# Changing an antibody's interface with a TusA family sulfurtransferase

The target is a sulfurtransferase of the TusA family: MEADQTLDAKGLQCPMPLVKAQKAIKKMKSGEILKIVTNDSGSYSDIPAWAKTTGNKLIERKEEEGMYIFWIQKS

The starting binder is an antibody Fv: VH: EVQLVQSGAEVKKPGSSVKVSCKASGGIFSNYGYSWVRQAPGQGLEWMGVIIPILDLTNYAQKFQGRVTITADESTSTAYMELSSLRSEDTAVYYCARGLRPGWRGPLAYWGQGTLVTVSS VL: NFMLTQPHSVSESPGKTVTISCTRSSGSFGSKNAQWYQQRPGSAPTTVIYEASKRPSGVPDRFSGSIDSSSNSASLTISGLKTEDEADYYCQSNDGDTIIRVFGGGTKLTVL

Computed backbone of the complex, before any changes:
């Protein structure tokens, strides 16, 4: 899936993937898509919850070979 | 050692607001969720909302949406809960509580001593 | 949103075993989404079980917890009941994809 920005959050633990995702999405324009890659299993539920609470949209979530991949659209 | 120390008891009139403080020590303040939980006399625990300071992220229980504001001051390691438009049914002990781990999941592992707020005319 | 339902009160004799139930009205507990707190009169709550079955340091091993996915319920079990176990007990769970915590109504345990 195409993305306007990509955040590599592999090797990071809560809350750092979310801190970096929030910084990235703040700089983006409405409608743009942020791809987030992490290998922290807690992120599987935490990133969707963060997106919903901050008013952004989870487009797709995948688990792929020990990685968790998210596409978040800035509202 | 993690400690949460709350401000003292308050007596308020209906229609006013109250702001309760919760000073945290014994850890990195900003990484954790700080929840506010109240308990009316003889009643159960009621979760009001949370702040995660490093994310500047708040969320509130629907019942309190519009009346509660939870904030944090990183320079003093202090969380605050303000409840407006007070009614007699807001008479309760208000607790702050910190999660065991960074983020918002898991147990509320550390609790303040509680702050009694009495709303009466 | 969901509710957690607990019995209002339970009682049992010293040395016996009691189980306190907590039923979730919608959405699943999953495998770990249940916490249990003990509260004595005049005191703040303390954690006795977290992530369904884990005990914090200092909590006796006679406290145990479980989740039954078929009934969508969590259970706190206290064996070898002691008079100091007399307290209010609250279950708590998170709303899955939101940053919301929900408490059960609480259960008063009386040790006779």
């Amino acid at each position: 899936m195409e993305a306007d920005q990509t955040l590599d959050a592999k090797g990071l633990q809560c809350p750092m993937p979310l801190v970096k995702a929030q910084k990235a999405i703040k700089k983006m324009k409405s409608g743009e898509i942020l791809k987030i890659v992490t290998n922290d299993s807690g992120s599987y539920s935490d990133i969707p919850a963060w997106a919903k609470t901050t008013g952004n949209k989870l487009i797709e979530r995948k688990e792929e070979e020990g990685m968790y991949i998210f596409w978040i659209q800035k509202s | 050692e993690v400690q949460l120390v709350q401000s003292g008891a308050e007596v308020k009139k209906p229609g006013s607001s109250v702001k309760v403080s919760c000073k945290a020590s014994g850890g990195i303040f900003s990484n954790y969720g700080y929840s506010w939980v109240r308990q009316a006399p003889g009643q159960g625990l009621e979760w009001m909302g949370v702040i995660i300071p490093i994310l500047d992220l708040t969320n509130y229980a629907q019942k309190f949406q519009g009346r509660v504001t939870i904030t944090a001051d990183e320079s003093t390691s202090t969380a605050y809960m303000e409840l407006s438009s007070l009614r007699s049914e807001d008479t309760a002990v208000y607790y702050c509580a910190r999660g065991l781990r960074p983020g918002w999941r898991g147990p509320l592992a550390y609790w303040g001593q509680g702050t009694l707020v009495t709303v009466s005319s | 949103n969901f509710m957690l339902t607990q019995p209002h009160s339970v009682s049992e004799s010293p040395g016996k075993t009691v189980t306190i139930s907590c039923t979730r009205s919608s959405g699943s507990f999953g495998s770990k989404n249940a916490q249990w707190y003990q509260q004595r009169p005049g005191s703040a709550p303390t954690t006795v079980i977290y992530e369904a079955s884990k005990r914090p340091s200092g909590v006796p091993d006679r406290f145990s917890g479980s989740i039954d996915s078929s009934s969508n319920s969590a259970s706190l079990t206290i064996s070898g009941l002691k008079t100091e176990d007399e307290a209010d007990y609250y279950c708590q769970s998170n709303d899955g994809d939101t940053i919301i915590r929900v408490f059960g109504g609480g259960t008063k345990l009386t040790v006779l």

Numbering is sequential along each chain and follows no antibody scheme. All structures and outcomes here are model predictions, which experiments might not bear out.

The target site is mostly helical. Loop residues C14 and P15 form a nonpolar patch with L18 and V19, followed by Q22, while another stretch presents S45, acidic D46, A49, W50, K52 and T53.

Initially, heavy-chain CDR-H1 touches target P15, CDR-H2 reaches from that patch to T53, and CDR-H3 meets C14, L18, S45 and D46. Light-chain CDR-L3 rests on target K52 and T53. Each variant is compared with the parent sequence, meaning the best design so far.

## Heavy-chain N31→Y

N31→Y scores above the starting design and is carried forward. Both side chains lie against target P15. Aromatic rings often stack well on proline, so tyrosine may make more of an existing contact.

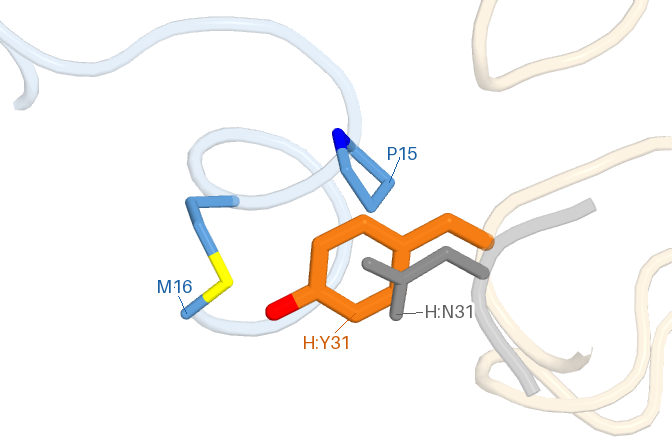
Heavy-chain N31→Y beside target P15 and M16, with the old side chain gray, the new one orange and target residues blue. Each close-up shows one of several predicted models, with close polar atoms joined by dashes; some don't hold up in repeat predictions, and the text doesn't count them.

## Heavy-chain P102→F

Predicted affinity decreases with P102→F, and the parent sequence stays. Proline contacts target C14, whereas phenylalanine also reaches P15 and L18. Elsewhere, heavy-chain D56 gains a salt bridge to target K26 and light-chain D97 meets target A49, while heavy-chain N59 leaves target T53. These mostly added contacts do not explain the decrease.

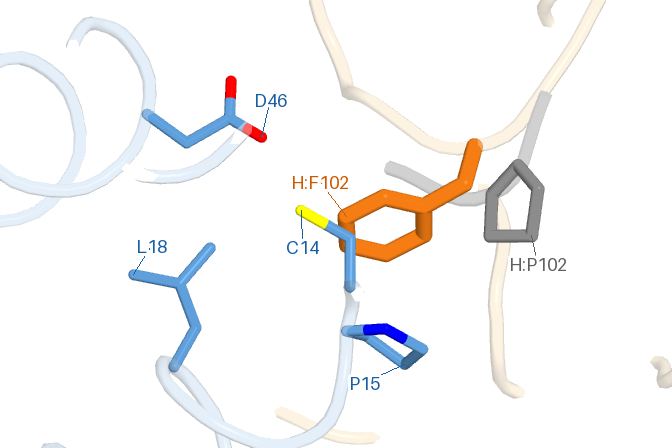
Heavy-chain P102→F with target C14, P15, L18 and D46.

## Heavy-chain I54→V/P102→F/G103→L

I54→V/P102→F/G103→L outperforms the parent sequence in silico, and all three changes are kept. Where glycine only grazes target C14, leucine covers C14, P15 and L18. Phenylalanine contacts target C14 and P15, while the smaller valine gives up P15 and retains V19.

CDR-H3 thus brings more hydrophobic surface to the nonpolar patch. No single change can take the credit, and P102→F, unfavorable alone, may depend on its neighbors.

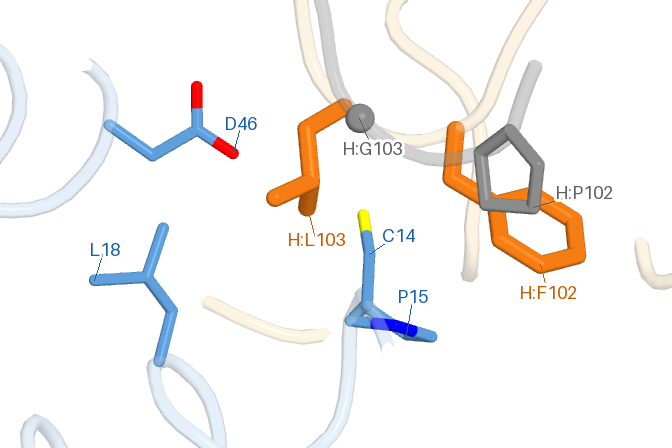
Heavy-chain P102→F/G103→L with target C14, P15, L18 and D46.

## Heavy-chain D56→Q/N59→L/W104→V

D56→Q/N59→L/W104→V scores far below the parent sequence and is dropped. Tryptophan spans target L18, D46, A49 and W50, but valine reaches only D46, adding a backbone hydrogen bond. Glutamine loses the salt bridge to target K26, and leucine scarcely meets T53. Heavy-chain R105 also loses its salt bridge to target D46. Any of these losses could contribute.

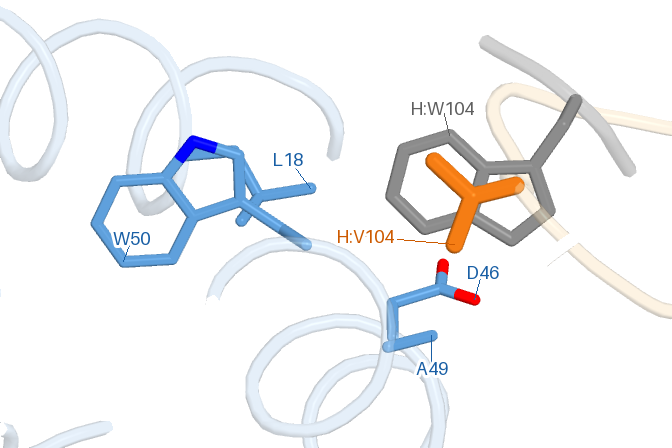
Heavy-chain W104→V with target L18, D46, A49 and W50.

## Heavy-chain L103→I

With L103→I, predicted affinity decreases sharply, so leucine stays. Isoleucine holds none of leucine's contacts with target C14, P15 and L18. Since the two are hydrophobic isomers, shape is the likely cause: branching next to the backbone may keep isoleucine from settling onto the patch.

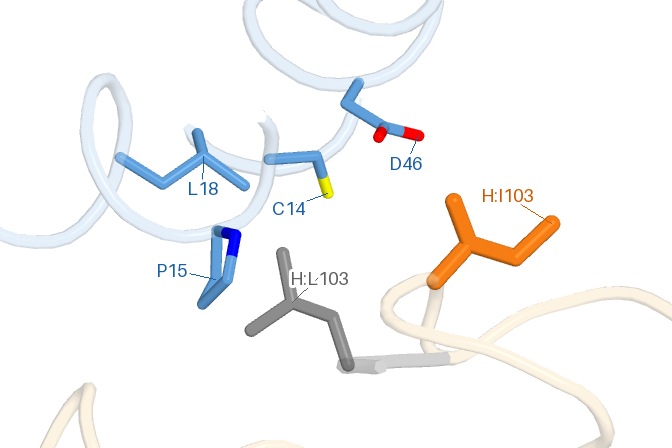
Heavy-chain L103→I with target C14, P15, L18 and D46.

## Heavy-chain D56→I

D56→I underperforms greatly in silico and is discarded. Aspartate pairs with the positive charge of target K26, whereas isoleucine finds no lasting partner. The salt bridge from heavy-chain R105 to target D46 disappears too, so the cost may extend beyond the changed position.

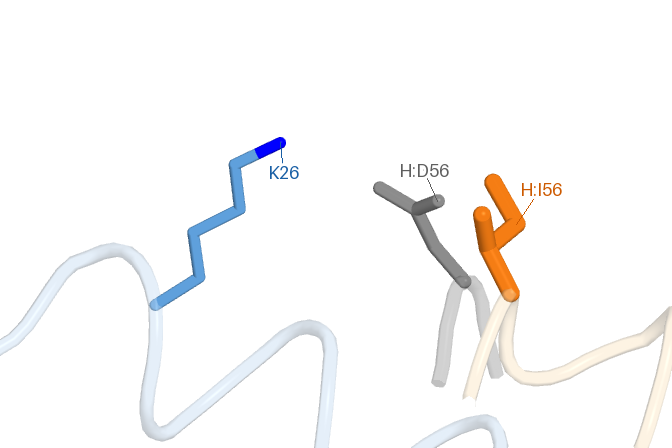
Heavy-chain D56→I with target K26.

## Heavy-chain F102→M/R105→Y and light-chain D97→P

Heavy-chain F102→M/R105→Y with light-chain D97→P scores far below the parent sequence, which stands. Arginine hydrogen-bonds to target S45 and forms a salt bridge with D46. Tyrosine hydrogen-bonds to target D46 and touches C14, but offers no complementary charge. Methionine keeps target P15 but loses C14, and proline weakens the contact with A49. The missing charge is one plausible cause among several.

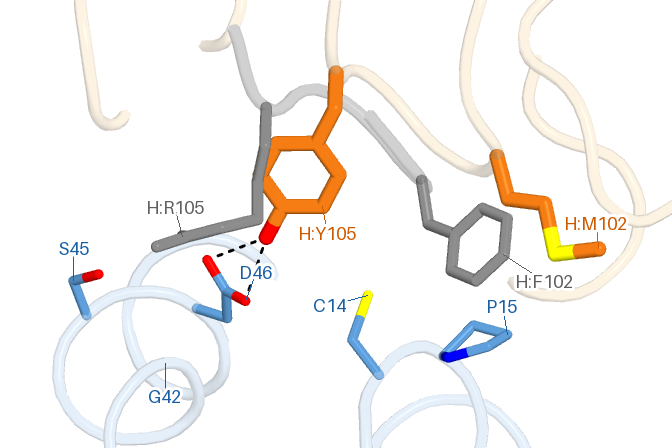
Heavy-chain F102→M/R105→Y with target C14, P15, S45 and D46.

## Heavy-chain L57→D/F102→L and light-chain D97→N

Combining heavy-chain L57→D/F102→L with light-chain D97→N greatly decreases predicted affinity, and none is kept. The antibody adopts a different pose, with heavy-chain residue 102 moving from target C14 and P15 to L18, D46, A49 and T53. The new aspartate and asparagine lose their predecessors' contacts with target T53 and A49, respectively. Such a rearrangement obscures individual effects.

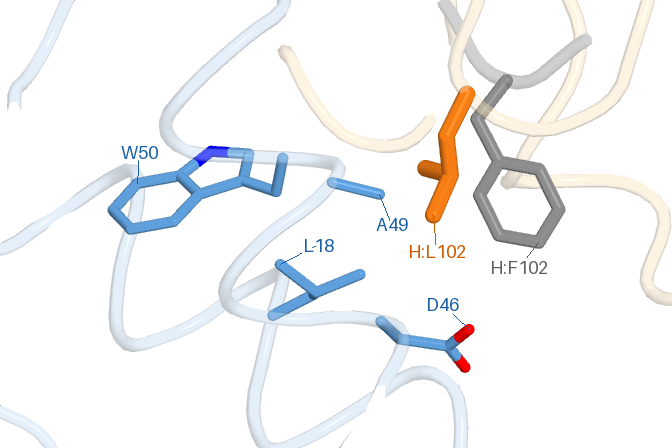
Heavy-chain F102→L with target L18, D46, A49 and W50, the old binder overlaid on the new pose.

## Heavy-chain Y31→F/L55→Q/L103→V

Y31→F/L55→Q/L103→V scores far below the parent sequence and is set aside. In the parent sequence, these positions together cover target C14, P15, L18 and V19. The variant cannot be placed reliably, so its contacts are unknown. Making one leucine polar and shortening the other could weaken that hydrophobic cover.

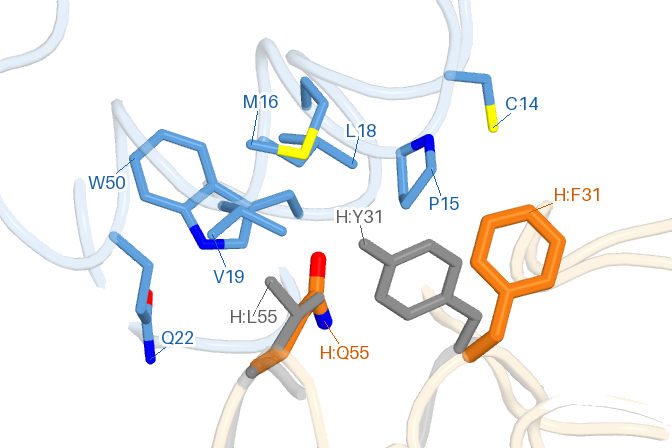
Heavy-chain Y31→F/L55→Q laid onto the earlier pose, with target P15, L18, V19 and Q22.

## Light-chain G96→Y

Predicted affinity increases with G96→Y, which joins the parent sequence. Glycine has no persistent target contact, and tyrosine only brushes target A49. Elsewhere, heavy-chain L55 and L57 gain target W50 and light-chain I99 gains target A49, while some other contacts with target V19 and A49 lapse. The benefit may be indirect, arising from how the loops sit.

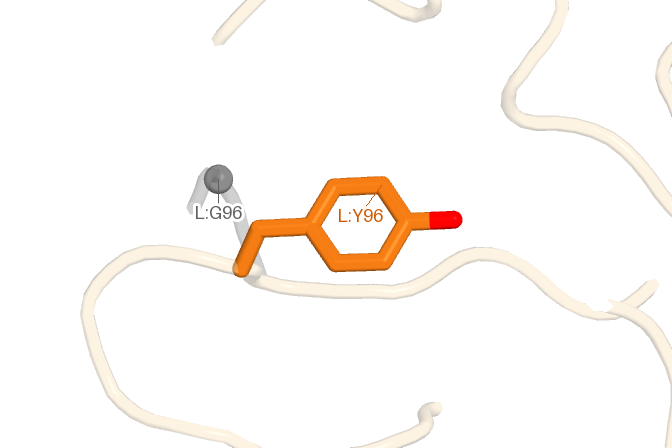
Light-chain G96→Y, the old binder overlaid on the new pose, with no target residue close enough to draw.

## Heavy-chain V54→W

In silico, V54→W underperforms by a wide margin, so valine remains. Tryptophan keeps target V19 and adds L18, but heavy-chain L55 loses target L18 and W50, and heavy-chain L57 also loses W50. The large ring seems to displace its neighbors. A new salt bridge from light-chain D97 to target K52 does not rescue the variant.

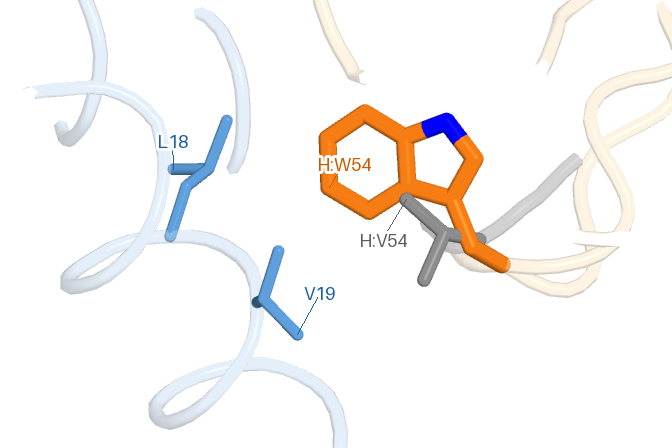
Heavy-chain V54→W with target L18 and V19.

## Heavy-chain L55→G/L103→I/R105→N

L55→G/L103→I/R105→N brings a large decrease in predicted affinity and is not retained. The pose changes: glycine skims target T53 and T54, replacing leucine's contacts with L18, Q22 and W50. Isoleucine again leaves the nonpolar patch, and asparagine loses arginine's bonds to target S45 and D46. L103→I is costly alone, so the other changes' shares are uncertain.

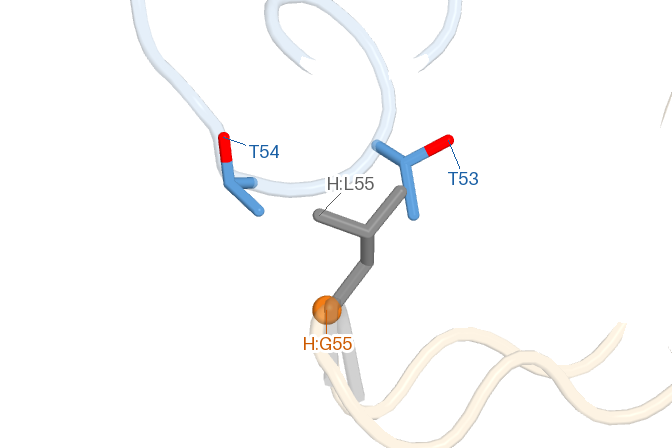
Heavy-chain L55→G with target T53 and T54, the old binder overlaid on the new pose.

## Heavy-chain W104→S

W104→S scores far below the parent sequence, and tryptophan stays. Its ring lies against target L18, D46 and W50, whereas small, polar serine makes no sustained contact. Heavy-chain L55 and L57 also lose target W50, suggesting that tryptophan both fills space and supports neighboring packing.

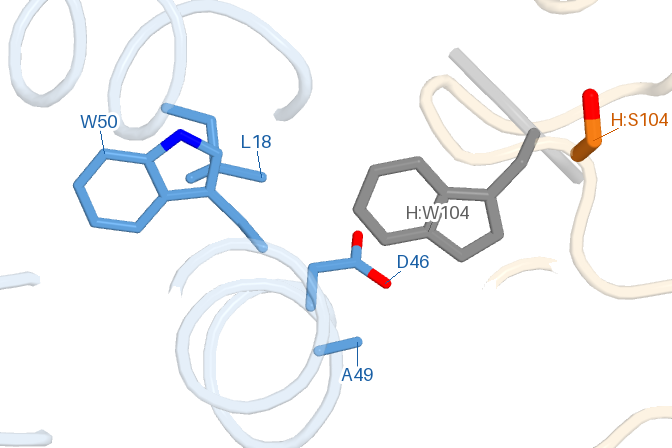
Heavy-chain W104→S with target L18, D46, A49 and W50.

## Heavy-chain I52→V

I52→V outperforms the parent sequence in silico and is adopted. Neither residue touches the target consistently, and the only contact difference is that heavy-chain L103 loses target L18. The contacts do not account for this gain.

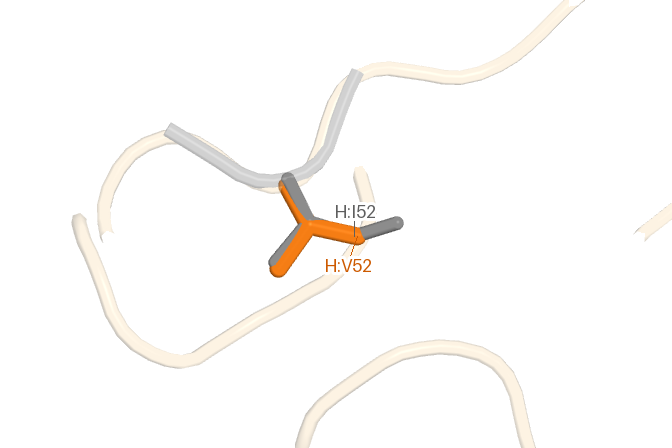
Heavy-chain I52→V, with no target residue near enough to show.

## Heavy-chain Y31→F/L55→S/R105→N

Predicted affinity decreases steeply for Y31→F/L55→S/R105→N, leaving the parent sequence in place. In an altered pose, phenylalanine meets target L18, V19 and Q22 instead of tyrosine's P15, M16 and V19. Serine trades leucine's contacts with target L18, Q22 and W50 for T54 and a hydrogen bond to the T53 backbone. Asparagine disengages from target S45 and D46. Lost packing and lost charge may both matter.

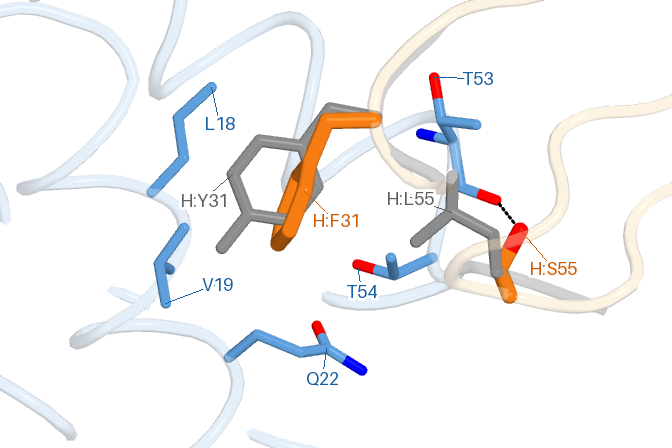
Heavy-chain Y31→F/L55→S with target L18, V19, Q22, T53 and T54, the old binder overlaid on the new pose.

## Heavy-chain Y31→N/V54→L/F102→P

Y31→N/V54→L/F102→P strongly underperforms in silico and is dropped. Leucine preserves valine's contact with target V19, but the restored asparagine and proline only graze P15 and C14, respectively. Removing both aromatic rings from this patch is a likely cause, though the changes are not separated.

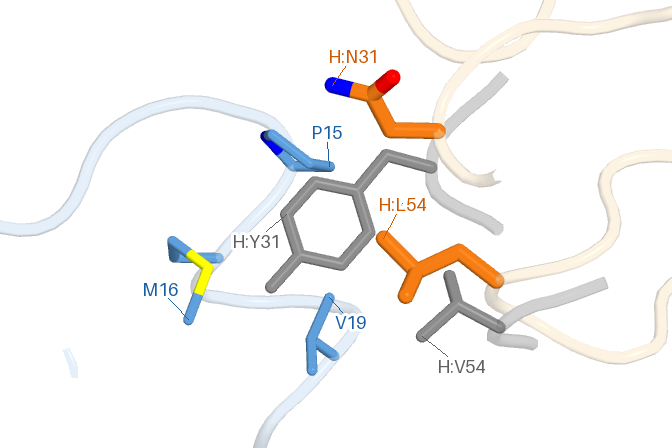
Heavy-chain Y31→N/V54→L with target P15, M16 and V19.

## Light-chain D97→N

D97→N scores about level with the parent sequence, which is retained. Aspartate makes only glancing contact with target A49 and K52, and asparagine with A49, so the charge appears to matter little. Heavy-chain Y31 loses target M16 without evident cost.

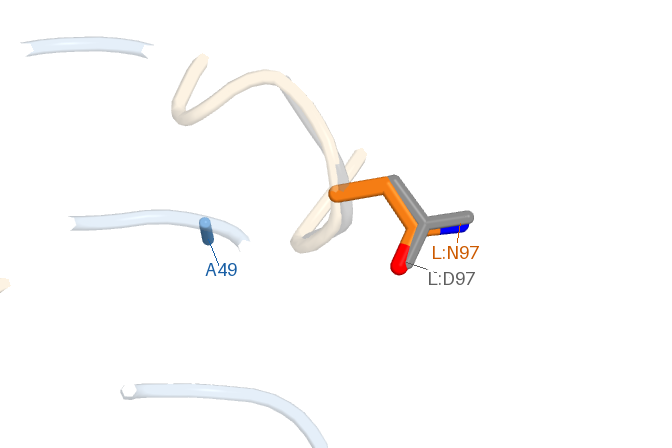
Light-chain D97→N with target A49.

## Light-chain I99→P

With I99→P, the variant scores far below the parent sequence, so isoleucine stays. Proline keeps target T53 but loses A49, and heavy-chain Y31 and L57 lose target M16 and W50, respectively. Proline's shorter reach and constrained backbone may unsettle the wider interface.

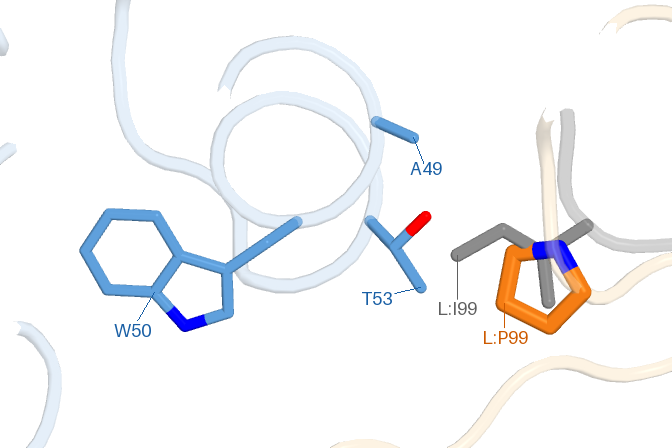
Light-chain I99→P with target A49, W50 and T53.

## The resulting design

The best design carries heavy-chain N31→Y/I52→V/I54→V/P102→F/G103→L and light-chain G96→Y. It scores far above the start, and its interface is predicted with confidence.

Its sequence is: VH: EVQLVQSGAEVKKPGSSVKVSCKASGGIFSYYGYSWVRQAPGQGLEWMGVIVPVLDLTNYAQKFQGRVTITADESTSTAYMELSSLRSEDTAVYYCARGLRFLWRGPLAYWGQGTLVTVSS VL: NFMLTQPHSVSESPGKTVTISCTRSSGSFGSKNAQWYQQRPGSAPTTVIYEASKRPSGVPDRFSGSIDSSSNSASLTISGLKTEDEADYYCQSNDYDTIIRVFGGGTKLTVL

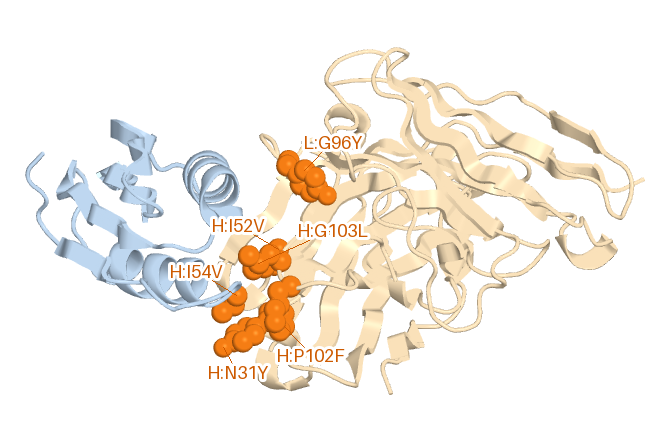
The whole final complex, with the target pale blue, the binder pale orange and side chains that differ from the start as orange spheres.

## What this target wants from a binder

The predictions favor well-fitted hydrophobic cover over target C14, P15, M16 and V19, supplied by heavy-chain Y31, V54, F102 and L103. The last three are introduced as a set, and the phenylalanine is unfavorable when added alone.

Around target A49, W50 and T53, they favor a large aromatic at heavy-chain 104, leucines at heavy-chain 55 and 57, and isoleucine at light-chain 99. They also favor complementary charges: heavy-chain R105 for target D46, though it is only ever changed alongside other residues, and heavy-chain D56, which pairs with target K26 in some intermediate designs. Heavy-chain V52 and light-chain Y96 help with little or no direct contact.

The predictions argue against isoleucine at heavy-chain 103 or 56, tryptophan at heavy-chain 54, small residues at heavy-chain 104 and proline at light-chain 99. Combinations that replace heavy-chain L55 or L57 with glycine or a polar residue also fare poorly, shifting the modelled pose or leaving it uncertain.